Changes to a nanobody against a DUF1553 domain-containing protein

The target is a DUF1553 domain-containing protein from Cystobacter fuscus.

Target sequence: MVVYEPLKTTGATTPNVIDRMALAACARRVSLDVTTPGEALLFKRLELDAQGRLAHREGAPVRDAITSLYQRALLRNPTPTEVDTLSQLSTRMESMGSQTPGRDWMTLACFTVLSSAESVFF

Starting nanobody: QVQLVESGGGLVQPRGSLRLSCAASGFNGKILVMSWYRQAPGKEREMVSTIFFYIPETNYSDSVKGRFTISRDNAKNTVYLHMNSLKPEDTAVYYCNAFAWGDDPWGQGTQVTVSS

A model of the two together, with the target as the first chain:
């Protein structure tokens, strides 16, 4: 018989646990969406080239992915500032030296939304 | 107020070493990425090194690979640039940048001068 203990209450380690869970969930979701495009949930319209870069670092495919992420994770549309921030990140991934800029962007965008205070405290 | 404060610049001889620091404070959200950039007189600002906070990746421009190392203090929002084997062409103002939620601030810069 497996005995379960409840998680300890909030404290200095609770945000770290949420961050670790959000990052793990996002890494898994990105891997699934990239390897099985026909069954993608969050990043359906995004295409990666042979070097792992987004085919369109700006424009509708990126904005649609951001919108879908907010709608699925937070049940709302993103604000213009939220769209702008994550869109800017997508265009800067290569200049910041990322070796897999498309996957890195997907992971960071997902992590940012899932680890936000809204996703934890609603 | 969101702040980035660079320190550690100075005058150094060729083949010398310096350690730059960038301390971040006042952020309301997570810092995703911190980078060092530099700008020599008459040139565009260029990326030197980047460290990602939530993915296991550090990156360097080709001109500094093998000589510079970026690192992070896990207990602080502080990033270091360890510069070794310095050359006159490394002379520049070095800027710290952070990419965070809603903010993309820059520090004031710290001068590094490598004289012959």
């Amino acid at each position: 018989m497996v005995v379960y203990e409840p998680l300890k209450t909030t404290g200095a380690t609770t945000p770290n646990v949420i961050d670790r869970m959000a990052l793990a969930a996002c890494a898994r979701r990105v891997s699934l969406d990239v390897t099985t495009p026909g069954e993608a949930l969050l990043f359906k319209r995004l295409e990666l080239d042979a070097q792992g870069r987004l085919a369109h670092r700006e424009g509708a495919p990126v904005r649609d992915a951001i919108t879908s992420l907010y709608q699925r994770a937070l049940l709302r549309n993103p604000t213009p500032t939220e769209v702008d921030t994550l869109s800017q990140l997508s265009t800067r991934m290569e200049s910041m030296g990322s070796q897999t800029p498309g996957r890195d962007w997907m992971t960071l965008a997902c992590f940012t939304v899932l680890s936000s205070a809204e996703s934890v405290f609603f | 107020q969101v702040q980035l404060v660079e320190s550690g610049g100075g005058l150094v001889q060729p083949r010398g070493s310096l350690r730059l620091s960038c301390a971040a404070s006042g952020f309301n959200g997570k810092i995703l990425v911190m980078s060092w950039y530099r700008q020599a007189p008459g040139k565009e600002r260029e990326m030197v090194s980047t460290i990602f906070f939530y993915i296991p990746e550090t990156n360097y421009s080709d001109s500094v690979k093998g000589r510079f190392t970026i690192s992070r203090d896990n207990a602080k929002n502080t990033v270091y640039l360890h510069m070794n084997s310095l050359k006159p062409e490394d002379t520049a103002v070095y800027y710290c940048n952070a990419f965070a939620w809603g903010d993309d601030p820059w520090g004031q810069g710290t001068q590094v001068t490598v004289s012959s």

All structures, and all verdicts on whether a change helps binding, are computed rather than measured.

Trial 1. I55W+W101I is applied to the starting design, our first template (the best design so far). Binder I55 rests on target D104 and L108, and binder W101 on target Y70, E82, T85, L86 and T112. The modelled interaction gets stronger, and both changes are carried forward. W55 meets target M93 and T107 and hydrogen-bonds to target D104, while I101 gives up only Y70. A large ring may be more useful at 55 than at 101, though neither change is isolated.

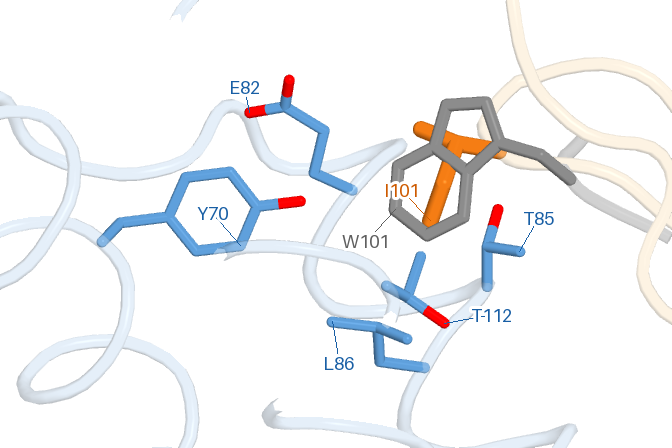
W101I beside target Y70, E82, T85, L86 and T112, with the old side chain gray, the new one orange and target residues blue. Each close-up shows one of several predicted models, with close polar atoms joined by dashes; the text follows the consensus of the predictions, so the two can differ.

Trial 2. F52M+N59V replaces a ring lying against target R92, M93, M96 and L108, and an amide bonded to the backbone of target S95. The variant scores below the template. M52 loses R92, and V59 keeps a contact with M96 but cannot make the hydrogen bond. Either loss could be responsible.

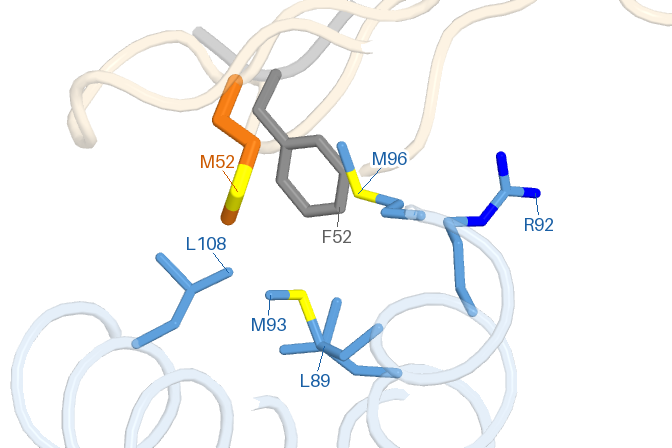
F52M among target L89, R92, M93, M96 and L108.

Trial 3. T58S+G102E alters a threonine that grazes target M96 and a glycine whose backbone hydrogen-bonds to target T85. The modelled interaction gets much weaker. Neither new residue holds a stable contact. Glutamate may suit this loop's shape poorly, but the serine could also contribute.

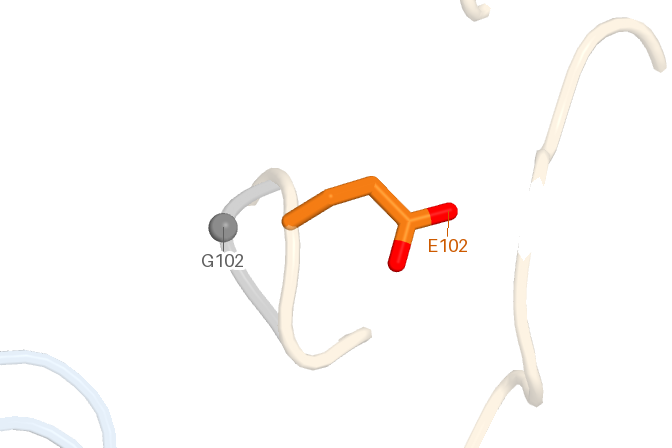
G102E, with the old binder laid onto the new pose.

Trial 4. In K30I+E57L, the outgoing lysine forms a salt bridge with target D19 and touches F111; the glutamate lies on target M96 and S98, near the like-charged target D104. The variant scores about level with the template, which stays. I30 contacts target F111, T112 and S115, and L57 adds target M93. New packing and reduced repulsion may offset the lost salt bridge.

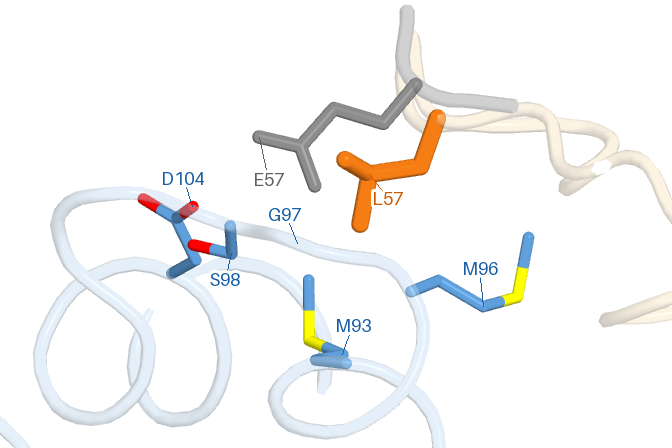
E57L near target M93, M96, S98 and D104.

Trial 5. Y54R+G102S changes a tyrosine resting on target F111 and the glycine bonded to target T85. This pair scores far below the template. R54 keeps F111 and gains a salt bridge with target D19, but the binder shifts and S102 leaves T85. An added charge pair apparently cannot make up for the disruption.

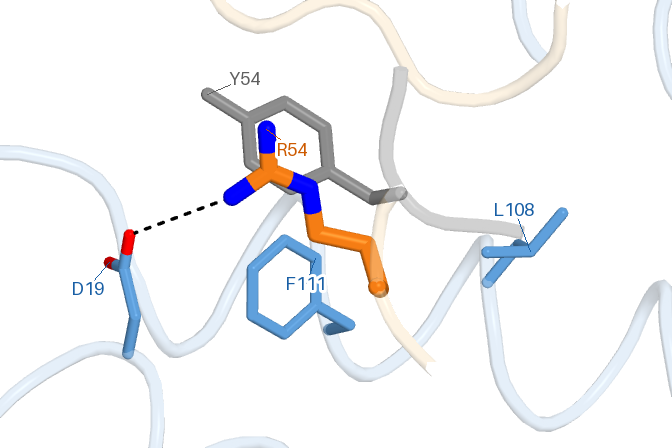
Y54R beside target D19, L108 and F111.

Trial 6. E57S+F99H replaces the glutamate on target M96 and S98 and a ring covering target T85, Q88, L89 and R92. The modelled interaction weakens. In a shifted pose, S57 only brushes target V2, and H99 trades T85 and Q88 for M96. Poorer packing at either position is a plausible cause.

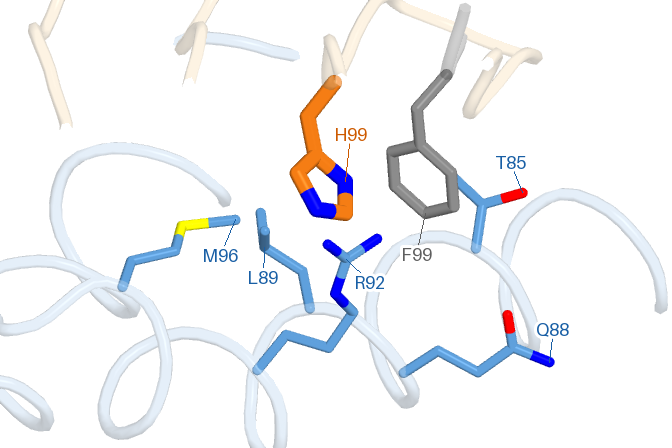
F99H against target T85, Q88, L89, R92 and M96.

Trial 7. E57P changes that same glutamate, on target M96 and S98, by itself. The result scores below the template. P57 has no lasting contact, and binder N59 loses its bond to target S95. Removing the charge near target D104 is thus not enough; proline probably sacrifices packing or distorts the backbone.

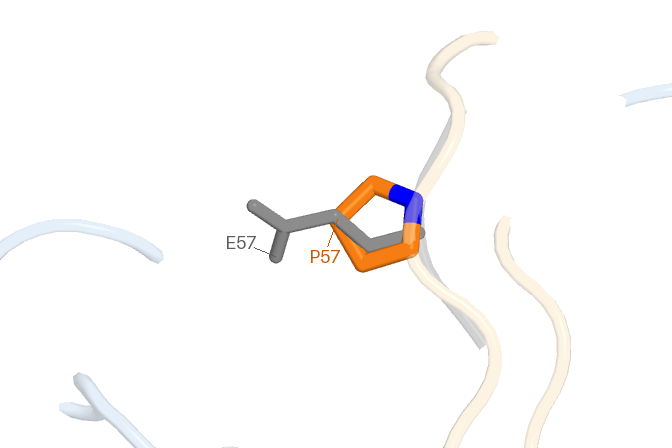
E57P, with the old binder superimposed on the new pose.

Trial 8. G102P swaps the flexible glycine bonded to target T85 for a rigid residue. The modelled interaction gets stronger, and P102 joins the template. The proline only grazes T85, but the binder shifts: its L32 moves from target T112 to L108 and F111, and its V33 reaches target M96. Proline may help by setting the loop's shape.

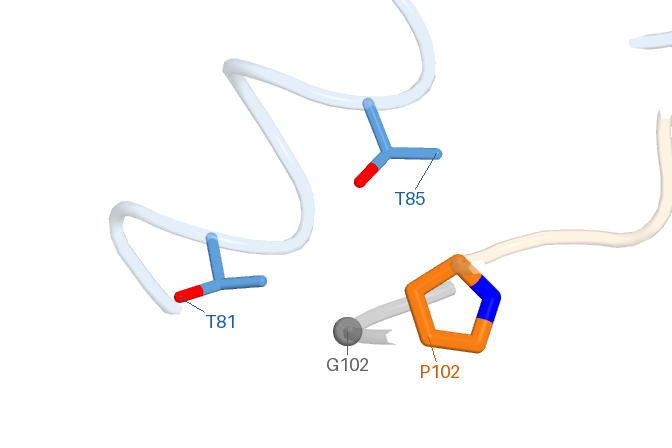
G102P near target T81 and T85.

Trial 9. N59S+P102T replaces an asparagine now lying on target G97 and the proline skimming target T85. The variant scores below the template. S59 adds a hydrogen bond to the G97 backbone, but T102 makes no stable contact and binder I101 loses target L86. A loosened loop may outweigh the new bond.

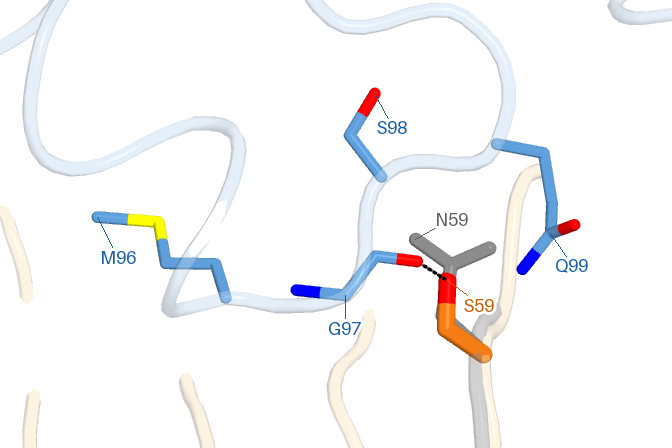
N59S beside target M96, G97, S98 and Q99.

Trial 10. K30Q+N59S repeats the change beside target G97 and removes the lysine that pairs with target D19, touches F111 and bonds to the S115 backbone. A weaker modelled interaction results. Q30 hydrogen-bonds to D19 and S115, and S59 to the backbone of target M96. Glutamine lacks both the charge and the F111 contact, which may matter, though S59 could share the blame.

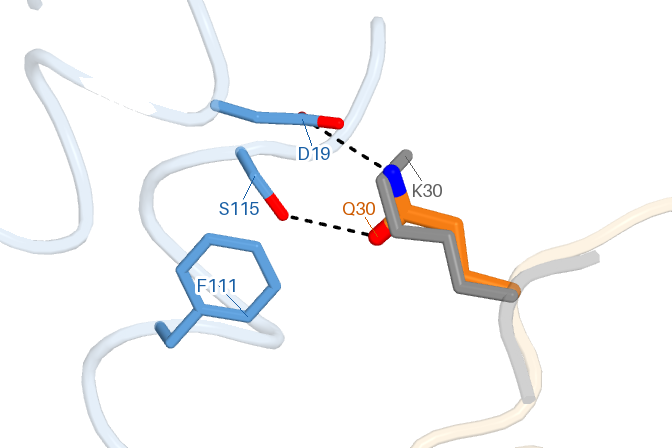
K30Q with target D19, F111 and S115.

Trial 11. W55M replaces the tryptophan, which now sits against target Y4, L23, T107 and L108. The modelled interaction gets weaker. M55 reaches only target D104 and L108, and binder P56 loses target L7. This single change suggests that a broad ring fills the site better than a slim chain.

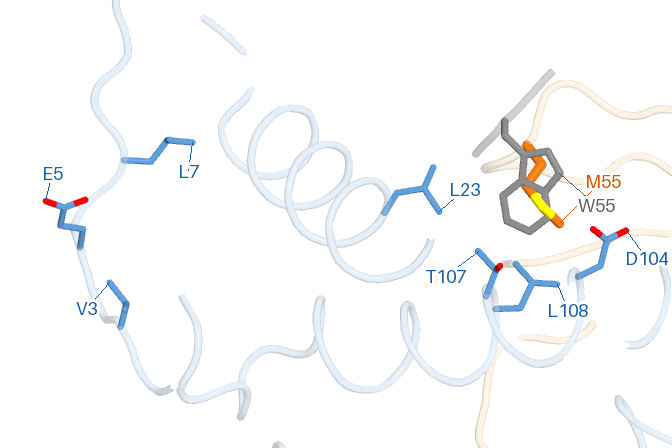
W55M near target L7, L23, D104, T107 and L108.

Trial 12. P102L puts leucine in place of the proline lightly touching target T85. It scores below the template. L102 finds no stable partner, and binder I101 loses target L86, as with threonine here. Proline's advantage therefore seems to come from backbone constraint more than hydrophobicity.

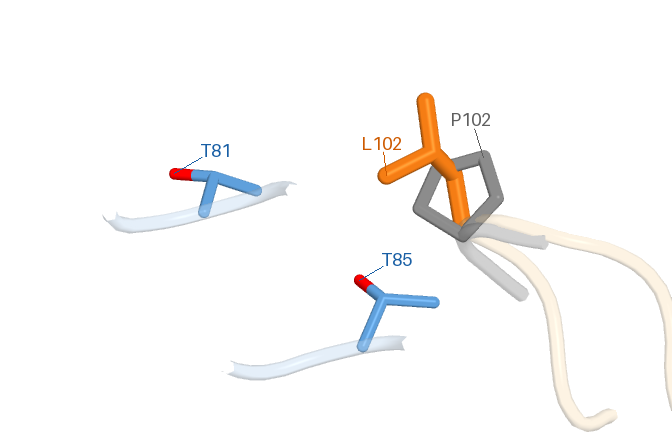
P102L near target T81 and T85.

Trial 13. F99W+I101Y enlarges a residue touching target L89 and another touching target T85, L86 and T112. The modelled interaction is essentially unchanged, and the template stays. W99 adds T85 and Y101 hydrogen-bonds to target Y70, while binder K30 and F52 lose target F111 and L108, respectively. Gains and losses may cancel.

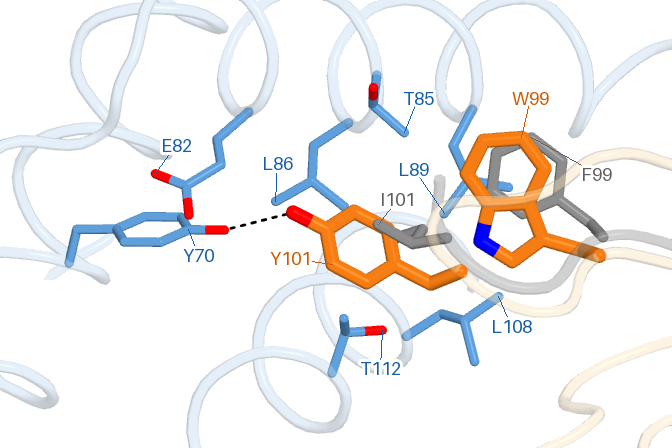
F99W+I101Y among target Y70, T85, L86, L89 and T112.

Trial 14. Y54H+D104E changes the tyrosine on target D19 and F111 and the binder's own D104, which forms a salt bridge with target R92. The variant scores above the template and replaces it. H54 keeps F111, and E104 keeps the bridge. Binder K30 now nestles against target D19 and S115, and binder Y37 hydrogen-bonds to R92. The smaller ring may give K30 room, or the longer acid may position R92 better.

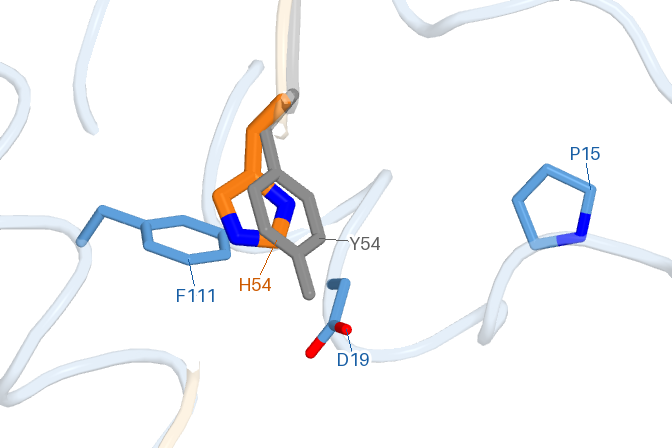
Y54H beside target P15, D19 and F111.

Trial 15. K30L+L32I alters the lysine engaging target D19, F111 and S115, and the leucine on target L108 and F111. The pair scores far below the template. The binder cannot be placed reliably, so contacts cannot explain the result.

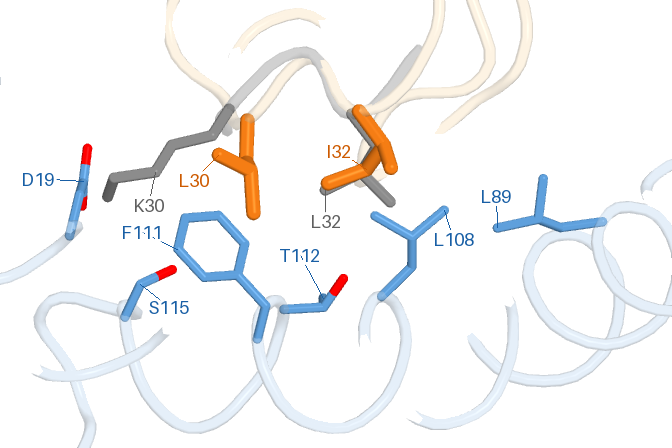
K30L+L32I laid onto the earlier design's pose, near target D19, L108, F111 and S115.

Trial 16. L32F+P102T replaces the leucine on target L108 and F111 and the proline, which now rests on target T81 and E82 and bonds through its backbone to T85. The modelled interaction becomes much weaker. F32 keeps the leucine's partners, but binder K30 loses packing against target F111 and S115, and T102 holds no contact. Crowding by the ring may compound the loss of proline.

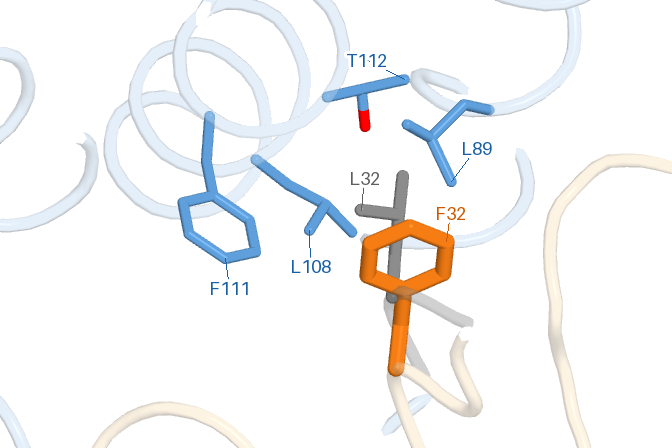
L32F among target L89, L108, F111 and T112.

The best design carries Y54H+I55W+W101I+G102P+D104E. It scores far above the start, and its interface is predicted with confidence.

Final sequence: QVQLVESGGGLVQPRGSLRLSCAASGFNGKILVMSWYRQAPGKEREMVSTIFFHWPETNYSDSVKGRFTISRDNAKNTVYLHMNSLKPEDTAVYYCNAFAIPDEPWGQGTQVTVSS

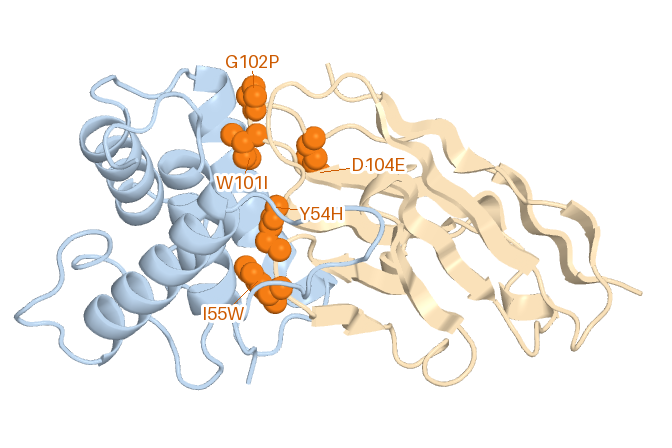
The final complex, target pale blue and binder pale orange, with side chains that differ from the start as orange spheres.

The predictions favor a binder that covers the target's helices with hydrophobic side chains. They prefer tryptophan at binder position 55, against target Y4, L23, T107 and L108, and support keeping phenylalanine at 52, on target M93 and L108, and leucine at 32, on target L108 and F111. Binder F99 and I101 cover the target helix from E82 to R92, where a larger aromatic pair brings no net gain. Proline is preferred at binder 102, probably for loop shape.

Around this core, the favored design pairs binder K30 with target D19, and surrounds target R92 with binder E104, Y37 and N97. Binder H54, on target F111, and E104 are supported only as a pair. The D19 salt bridge appears replaceable, since K30I+E57L holds level.

On the binder, the predictions argue against methionine at 55, proline at 57 and leucine at 102. Glutamate, serine and threonine at 102, and replacements at 32, 52 and 59, also fare poorly, though only in combinations. Above all, they discourage buying a new hydrogen bond or salt bridge at the cost of existing packing.